The target is the transposase C of IS166 homeodomain protein from Microbulbifer, possibly a single domain of it. Its site is mostly helical, with L18, E21, L22, Q24, E25 and W28 in one stretch and L47, T50, L51, M54, R58 and L61 in another, joined by loop residues L3, V5 and L10.

The target sequence is: MPLQVSSKALDPSEIRCLRRELEQEIAWLQRQQEALADSESENQQSLRRTLDGMIFSRRALLGRMPR

The starting binder, a 126-residue nanobody, is: QVQLQESGGGLVMTGGSLRLSCAVSGRSFSRYSMAWFRQAPGKEREFVSGMSPSGSTTYSADSVKDRFTISRDKTKNTVYLQMNSLKPEDTAVYYCAAAKFDLGDNAHIPQLYQYWGQGTQVTVSS

This is the structural model for those sequences.
């Protein structure tokens, strides 16, 4: 699902659904990150940086969402 | 809960064509990044082609971009890979994969895909 918010305000239940979806994405990304332990290959280091960025951006979006 | 089922593989002569299909069940794929990967014996799984959730952007590995085209049919909830000018090097098991977010420039990274089919064998003989 795109993380864009429409120009119209979402009701509280829609906001809770979007937050839960983001939390599920973060949890899945963290599991992928855990699977990379103990590798020094350049490809796995690049993937770790990509996963870090994806997690960071989703956490930032969660922090900006209305309560 | 998305299930993916590939079909359309088989034996084909060099220079021939095949179209692979990936049926998506359980949910509409309209929110999913979709991709094809392949794995030849003794090799790492490699990205072939991918498509953004809207279908407006496609990505392809350099080795196939002039020969393979990813497409979809939203009414059939099916993704396709049209493979033309096949070479023996294209011999592999082809997998359909899906991820529930737009992967952008990361579409080539298999670890980012949440759902995978069981694969369909493509064999290109000389």
């Amino acid at each position: 699902m795109p993380l864009q918010v429409s120009s119209k305000a979402l009701d509280p239940s829609e906001i809770r659904c979007l937050r839960r979806e983001l939390e599920q994405e973060i949890a899945w990304l963290q599991r992928q990150q855990e699977a990379l332990a103990d590798s020094e290959s350049e490809n796995q280091q690049s993937l770790r940086r990509t996963l870090d960025g994806m997690i960071f951006s989703r956490r930032a979006l969660l922090g900006r969402m209305p309560r | 809960q998305v299930q993916l089922q590939e079909s359309g593989g088989g034996l084909v002569m060099t220079g021939g064509s095949l179209r692979l299909s990936c049926a998506v069940s359980g949910r509409s794929f309209s929110r999913y990044s979709m991709a094809w990967f392949r794995q030849a014996p003794g090799k790492e799984r490699e990205f072939v082609s991918g498509m953004s959730p809207s279908g407006s952007t496609t990505y392809s590995a350099d080795s196939v971009k002039d020969r393979f085209t990813i497409s979809r049919d939203k009414t059939k909830n099916t993704v396709y890979l049209q493979m033309n000018s096949l070479k023996p090097e294209d011999t592999a098991v082809y997998y359909c994969a899906a991820a529930k977010f737009d992967l952008g420039d990361n579409a080539h990274i298999p670890q980012l895909y949440q759902y995978w089919g069981q694969g369909t064998q493509v064999t290109v003989s000389s």

Numbering is sequential along each chain and follows no antibody scheme. All substitutions are in the binder, and each variant is made from and compared with the working design, the best so far. The structures and effects described are model predictions, and none has been checked by experiment.

## Variant 1: Y113M

Y113M replaces an aromatic CDR3 side chain with a flexible one. The starting design has no reliable pose, so Y113 has no assignable contacts. Computed binding is essentially unchanged. The variant's placement is equally uncertain, and the starting design is retained.

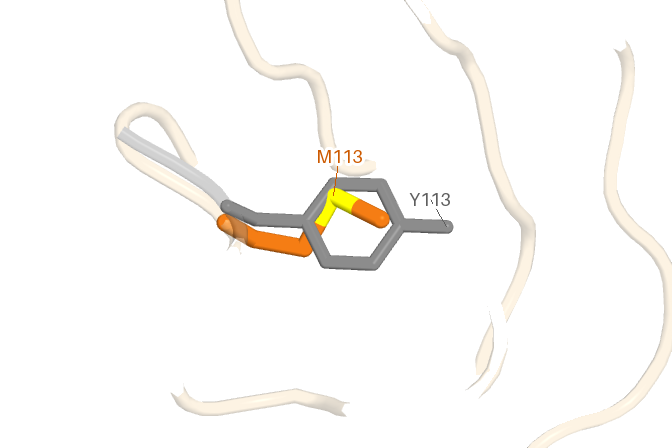
Close-up of Y113M, with the old side chain gray and the new one orange; target residues, blue in these views, are too distant to appear here. These views use one predicted model apiece and draw its polar contacts as dashes; the text follows the consensus of the predictions, so the two can differ.

## Variant 2: I109G and L112I

I109G removes one CDR3 side chain and L112I moves the branch point of another; neither original has known partners. Computed binding goes down. With the pose still unresolved, contacts cannot explain the decline or apportion it between the substitutions.

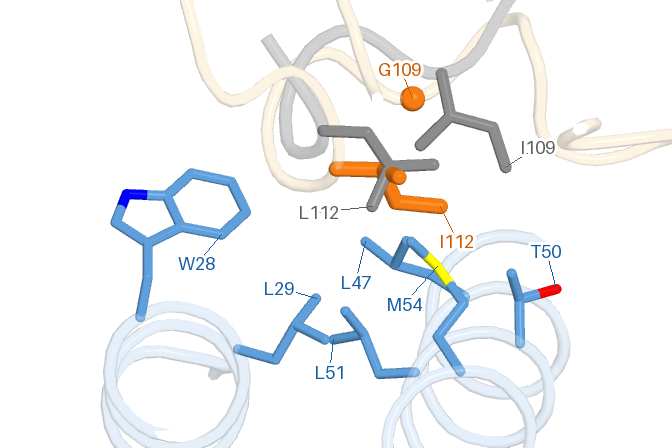
I109G and L112I with target W28, L29, L47, T50, L51 and M54.

## Variant 3: L112Q

L112Q puts a polar amide in place of the same leucine, whose contacts remain undefined. This lowers computed binding. No dependable pose emerges, so a preference for nonpolar character here is only a tentative inference.

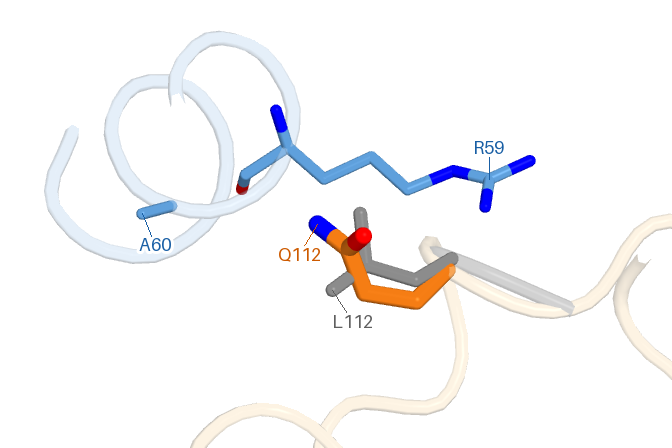
L112Q with target R59 and A60, the earlier binder overlaid on the new pose.

## Variant 4: F101V

F101V trades a CDR3 ring, as yet without established contacts, for a small branched side chain. Computed binding falls, and the starting design stays. Lost hydrophobic surface may be responsible, but the placement is too uncertain to tell.

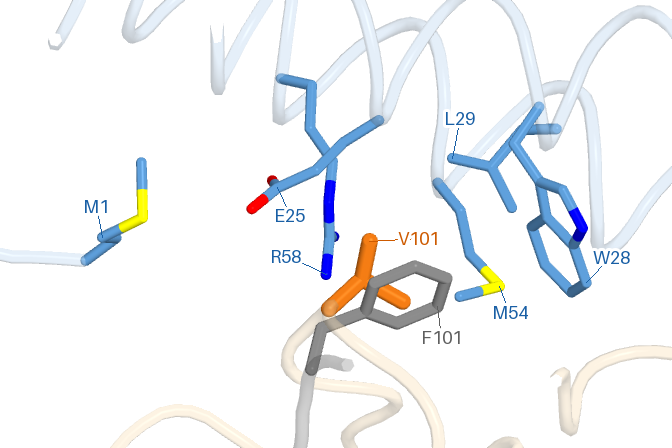
F101V with target M1, E25, W28, L29, M54 and R58.

## Variant 5: A99V

A99V adds bulk near the start of CDR3, where the alanine has no assignable partner. Computed binding goes up sharply, and this variant becomes the working design.

A credible pose now appears, with binder F101 against target E25, W28 and L29, and binder R31 paired with target E21. V99 itself only grazes target W28, too little to explain the gain. It may instead steady the loop, as β-branched residues restrict backbone motion.

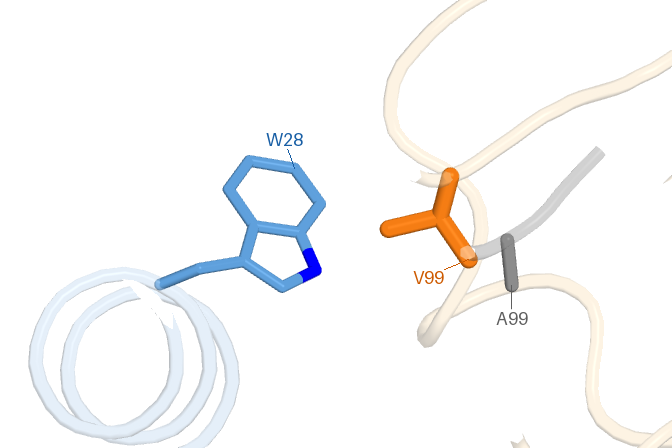
A99V with target W28.

## Variant 6: R31K and Q114I

R31K alters the CDR1 arginine that forms a salt bridge with target E21, while Q114I replaces a CDR3 glutamine resting on target W28. Together they reduce computed binding.

The pose shifts, and K31 holds no lasting contact. I114 lies against target E25, W28 and L29, which binder F101 vacates. New polar contacts, including a salt bridge from binder R27 to E21, apparently fail to compensate. Neither substitution can be blamed alone.

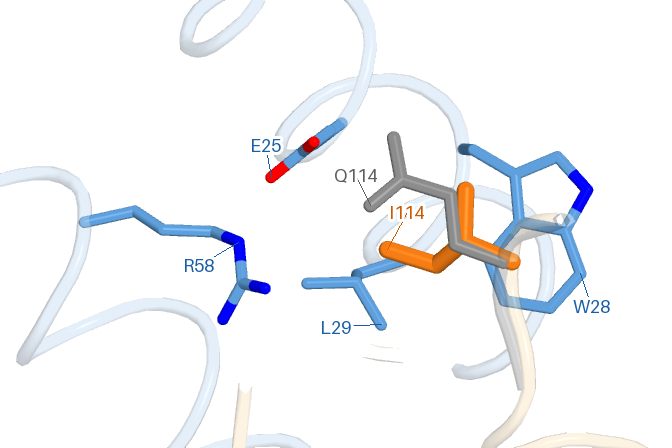
Q114I with target E25, W28, L29 and R58, the earlier binder overlaid on the new pose.

## Variant 7: L103M

L103M changes a CDR3 leucine that lightly brushes target M54. Computed binding goes down. M103 makes no persistent contact, although binder F101 gains packing on M54 and binder L112 on target L51. The contacts do not readily explain the result; leucine's branched shape may support the loop better.

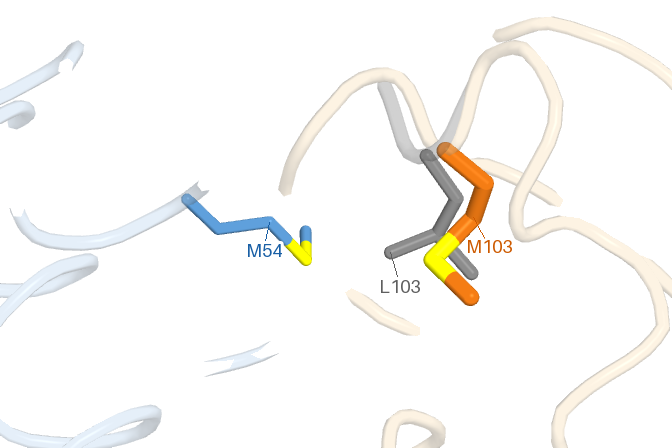
L103M with target M54.

## Variant 8: R31Y

R31Y exchanges the arginine paired with target E21 for a neutral aromatic residue. A large drop in computed binding follows, and the model no longer settles on a pose. Tyrosine cannot form the salt bridge, which probably helps anchor this arrangement. Since lysine also failed to hold it in variant 6, arginine's reach may matter alongside its charge.

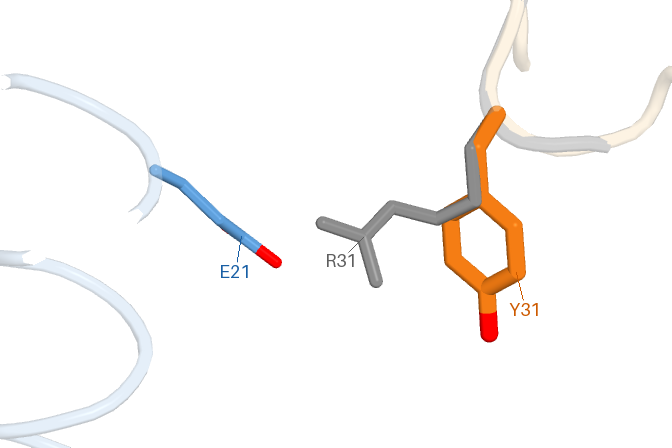
R31Y with target E21, the variant overlaid on the earlier design's pose.

## Variant 9: Q111H

Q111H introduces a ring in CDR3 where glutamine lies against target L47. Computed binding declines. H111 still meets L47, so the contacts offer no clear cause, though the stiffer side chain may fit less comfortably.

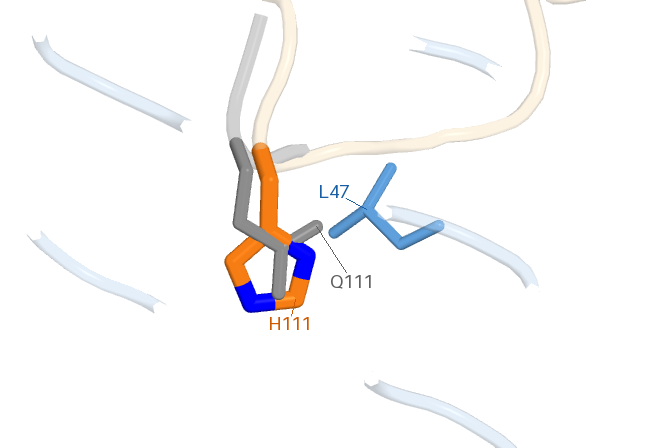
Q111H with target L47.

## Variant 10: L103A

L103A cuts the leucine at the edge of target M54 back to a methyl group. Computed binding goes down steeply. A103 has no stable partner, but the penalty seems too large for so marginal a contact. Taken with L103M, it suggests that leucine's size and shape help organize CDR3.

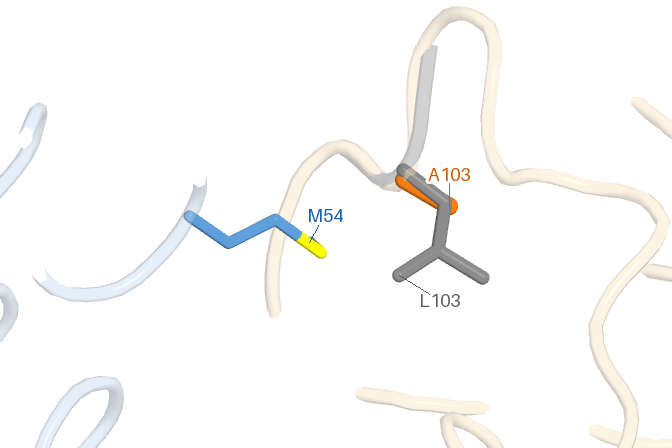
L103A with target M54.

## Variant 11: F101N and L103N

F101N and L103N make both side chains small and polar. F101 covers target E25, W28 and L29, while L103 just reaches M54. Computed binding is much lower, and no reliable pose remains. Removing so much nonpolar surface is a likely cause, though the individual contributions cannot be separated.

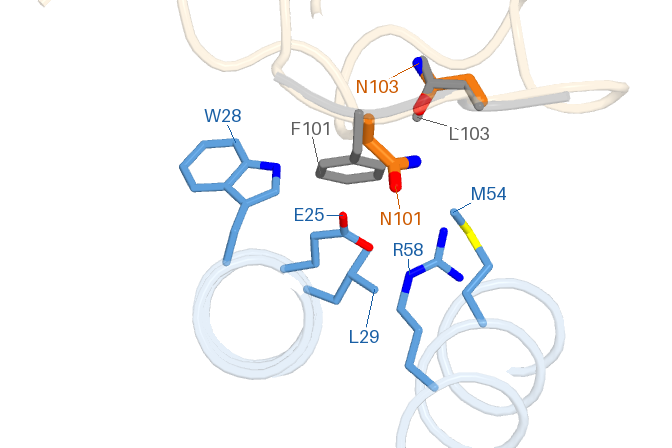
F101N and L103N with target E25, W28, L29, M54 and R58, the variant overlaid on the earlier design's pose.

## Variant 12: F101S

F101S by itself removes the ring that sits on target E25, W28 and L29. Computed binding drops heavily.

In a shifted pose, S101 touches target M54 and hydrogen-bonds to R58. Other polar contacts form, but binder R31 loses E21, Q111 leaves L47, and the L112 backbone loses its hydrogen bond to W28. Valine, asparagine and serine at 101 all appear in poorer variants, suggesting a need for a large hydrophobic side chain.

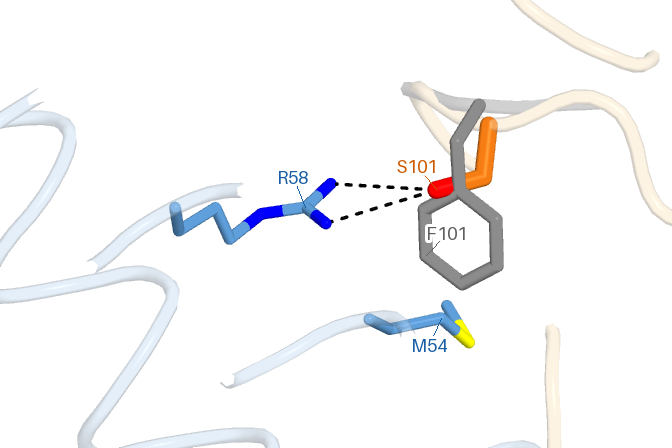
F101S with target M54 and R58, the earlier binder overlaid on the new pose.

## Variant 13: R27G and K100L

R27G removes a CDR1 arginine with no lasting target contact, and K100L replaces a CDR3 lysine that only skims target E25. Computed binding goes up, and both substitutions enter the working design.

The binder repositions. L100 nestles among target L18, E21, L22 and E25, with its backbone hydrogen-bonded to R58, while G27 barely reaches E21. Binder S28 gains hydrogen bonds to E21, R31 gives up its salt bridge to lie on L18, and F101 leaves E25 and W28. Leucine plausibly suits a patch formed by target leucines and the aliphatic parts of glutamates, but the gain belongs to the pair of substitutions.

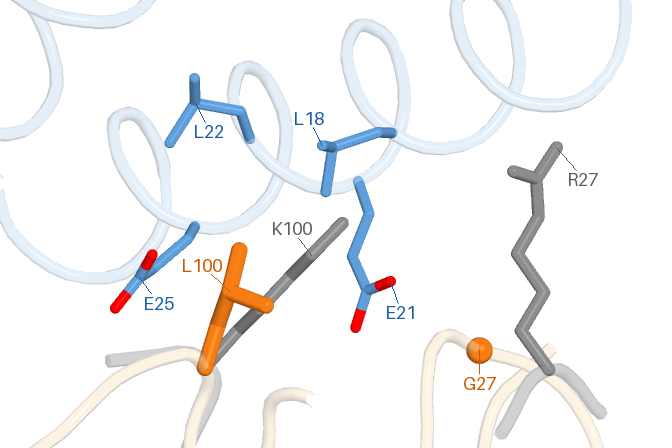
R27G and K100L with target L18, E21, L22 and E25, the earlier binder overlaid on the new pose.

## Variant 14: L100N

L100N places a polar residue of similar size where leucine contacts target L18, E21, L22 and E25. Computed binding falls. N100 finds no steady partner, and earlier contacts return: binder R31 pairs with E21, and F101 lies on E25 and W28. Because G27 is still present, the newer pose appears to depend on nonpolar packing at 100.

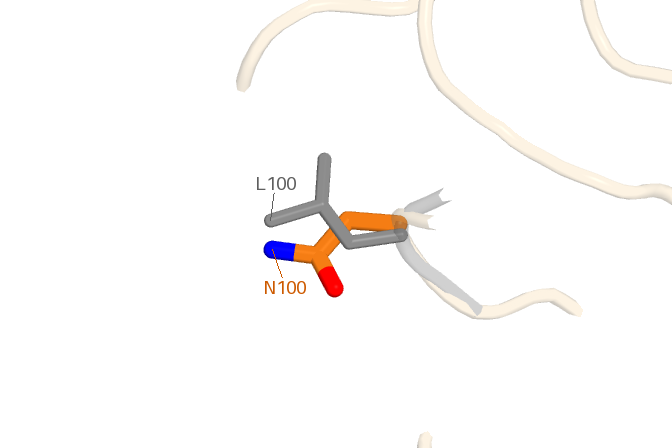
L100N with the earlier binder overlaid on the new pose and no target residue near enough to draw.

## Variant 15: Q114R

Q114R lengthens the glutamine lying on target W28 and adds a positive charge. Computed binding rises, and the substitution is carried forward.

R114 extends along target Q24, E25 and W28, forming a salt bridge with E25 and a hydrogen bond to the E21 backbone. Hydrogen bonds also form from the binder's L100 backbone to E25 and from Y115 to E21, while the S28 backbone loses its bond to E21. Arginine likely fits because it combines packing with a charge complementary to this acidic helix face.

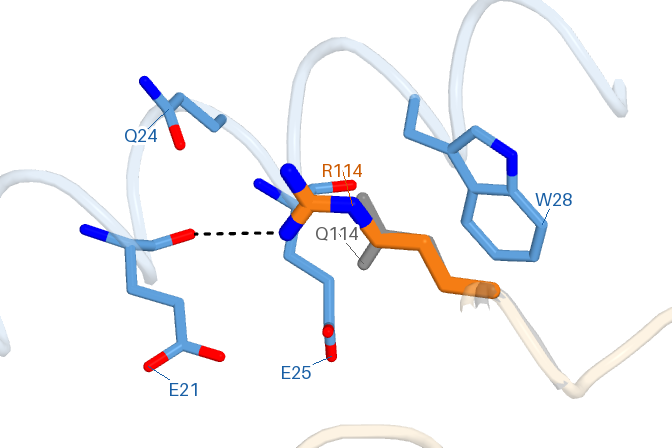
Q114R with target E21, Q24, E25 and W28.

## Variant 16: L100E

L100E puts an acid in place of the leucine that sits among target L18, E21, L22 and E25 and whose backbone bonds to E25 and R58. Computed binding goes down by a wide margin.

E100 keeps no steady contact, the pose moves, and binder S28 and Y32 lose their hydrogen bonds to E21. Like asparagine, glutamate is poorly suited to the nonpolar patch, and repulsion from E21 and E25 probably adds to the cost.

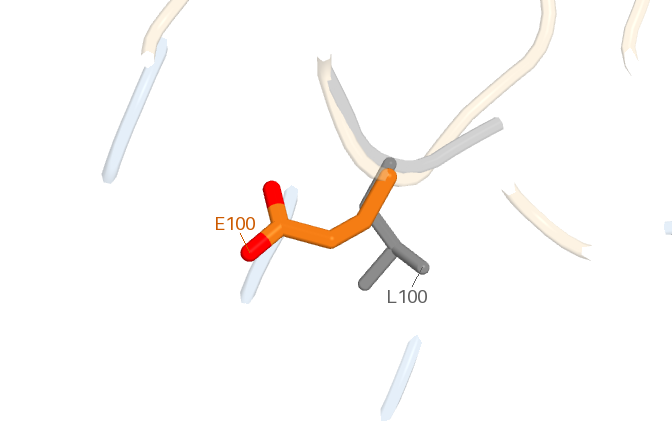
L100E with the earlier binder overlaid on the new pose and no target residue within drawing range.

## Variant 17: Y32H

Y32H shrinks a CDR1 ring that both leans on target E21 and hydrogen-bonds to it. The result is lower computed binding. H32 keeps the hydrogen bond but not the packing, while binder L100 loses L18 and Y115 loses its bond to E21. The larger tyrosine may help seat these neighboring contacts.

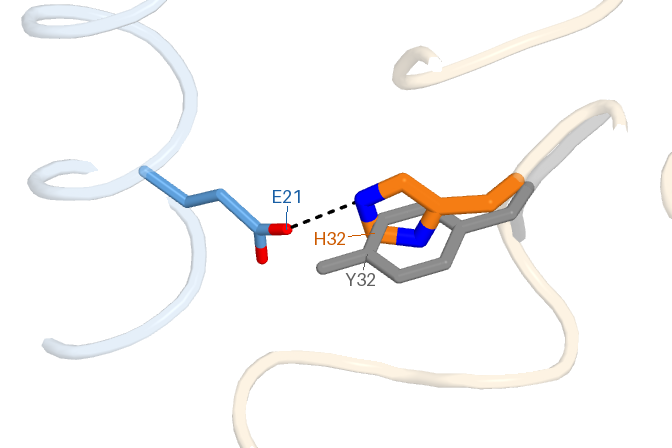
Y32H with target E21.

## Variant 18: I109M and L112V

I109M changes a residue at the fringe of target L47, and L112V shortens a leucine spanning target T50, L51 and M54. Computed binding stays about level, so the working design is retained.

M109 packs against L47 and T50, whereas V112 keeps only M54. Elsewhere, binder F101 gains L22 but loses R58, the D102 backbone bonds to R58, and N106 meets T50. L100 loses its packing on E25, and R114 its salt bridge. These gains and losses may roughly cancel.

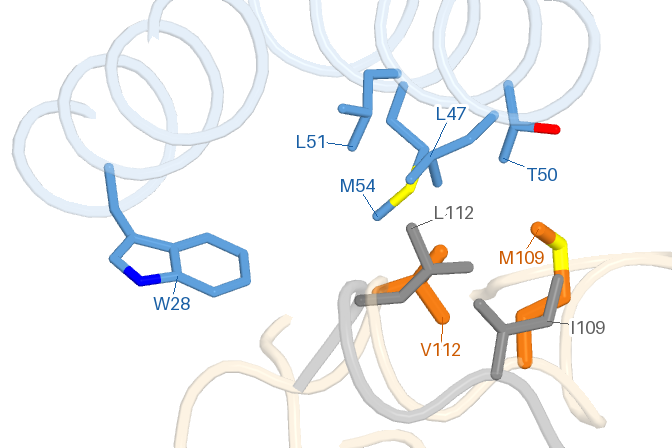
I109M and L112V with target W28, L47, T50, L51 and M54.

## The resulting design and its interface

The best design overall is variant 15, carrying R27G, A99V, K100L and Q114R. Its computed binding is far above that of the starting design, and its interface is predicted with confidence.

Its sequence is: QVQLQESGGGLVMTGGSLRLSCAVSGGSFSRYSMAWFRQAPGKEREFVSGMSPSGSTTYSADSVKDRFTISRDKTKNTVYLQMNSLKPEDTAVYYCAAVLFDLGDNAHIPQLYRYWGQGTQVTVSS

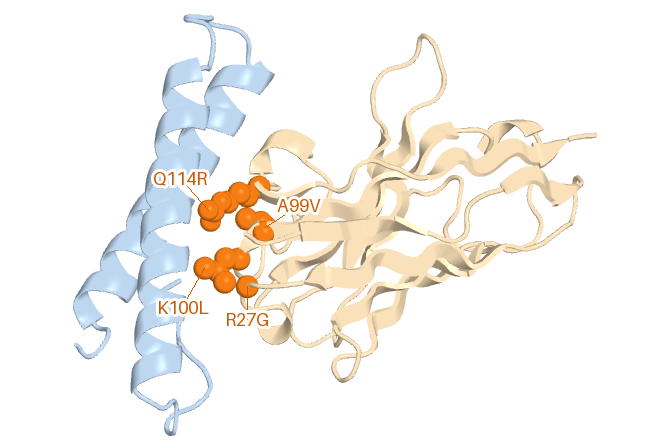
The whole final complex, with the target pale blue, the binder pale orange and side chains that differ from the start as orange spheres.

The predictions favor a hydrophobic CDR3 bordered by polar partners for the target's glutamates. Binder position 100 calls for a nonpolar residue such as leucine against target L18 and L22, and 101 for a large hydrophobic one, here phenylalanine on L3, R58 and L61. L103, Q111 and L112 cover the helical surface from target L47 to M54. Valine at 99 and leucine at 103 seem to matter more than their light contacts imply, perhaps by shaping the loop.

On the acidic face, the predictions favor arginine at 114 beside target E25 and W28, with binder S28, Y32 and Y115 hydrogen-bonding to E21, and R31 resting on L18. They disfavor polar and especially acidic residues at 100, small side chains at 101 or 103, methionine at 103, and histidine at 32 or 111. Tyrosine at 31 and glutamine at 112 also fare poorly, although both were tried only in earlier designs.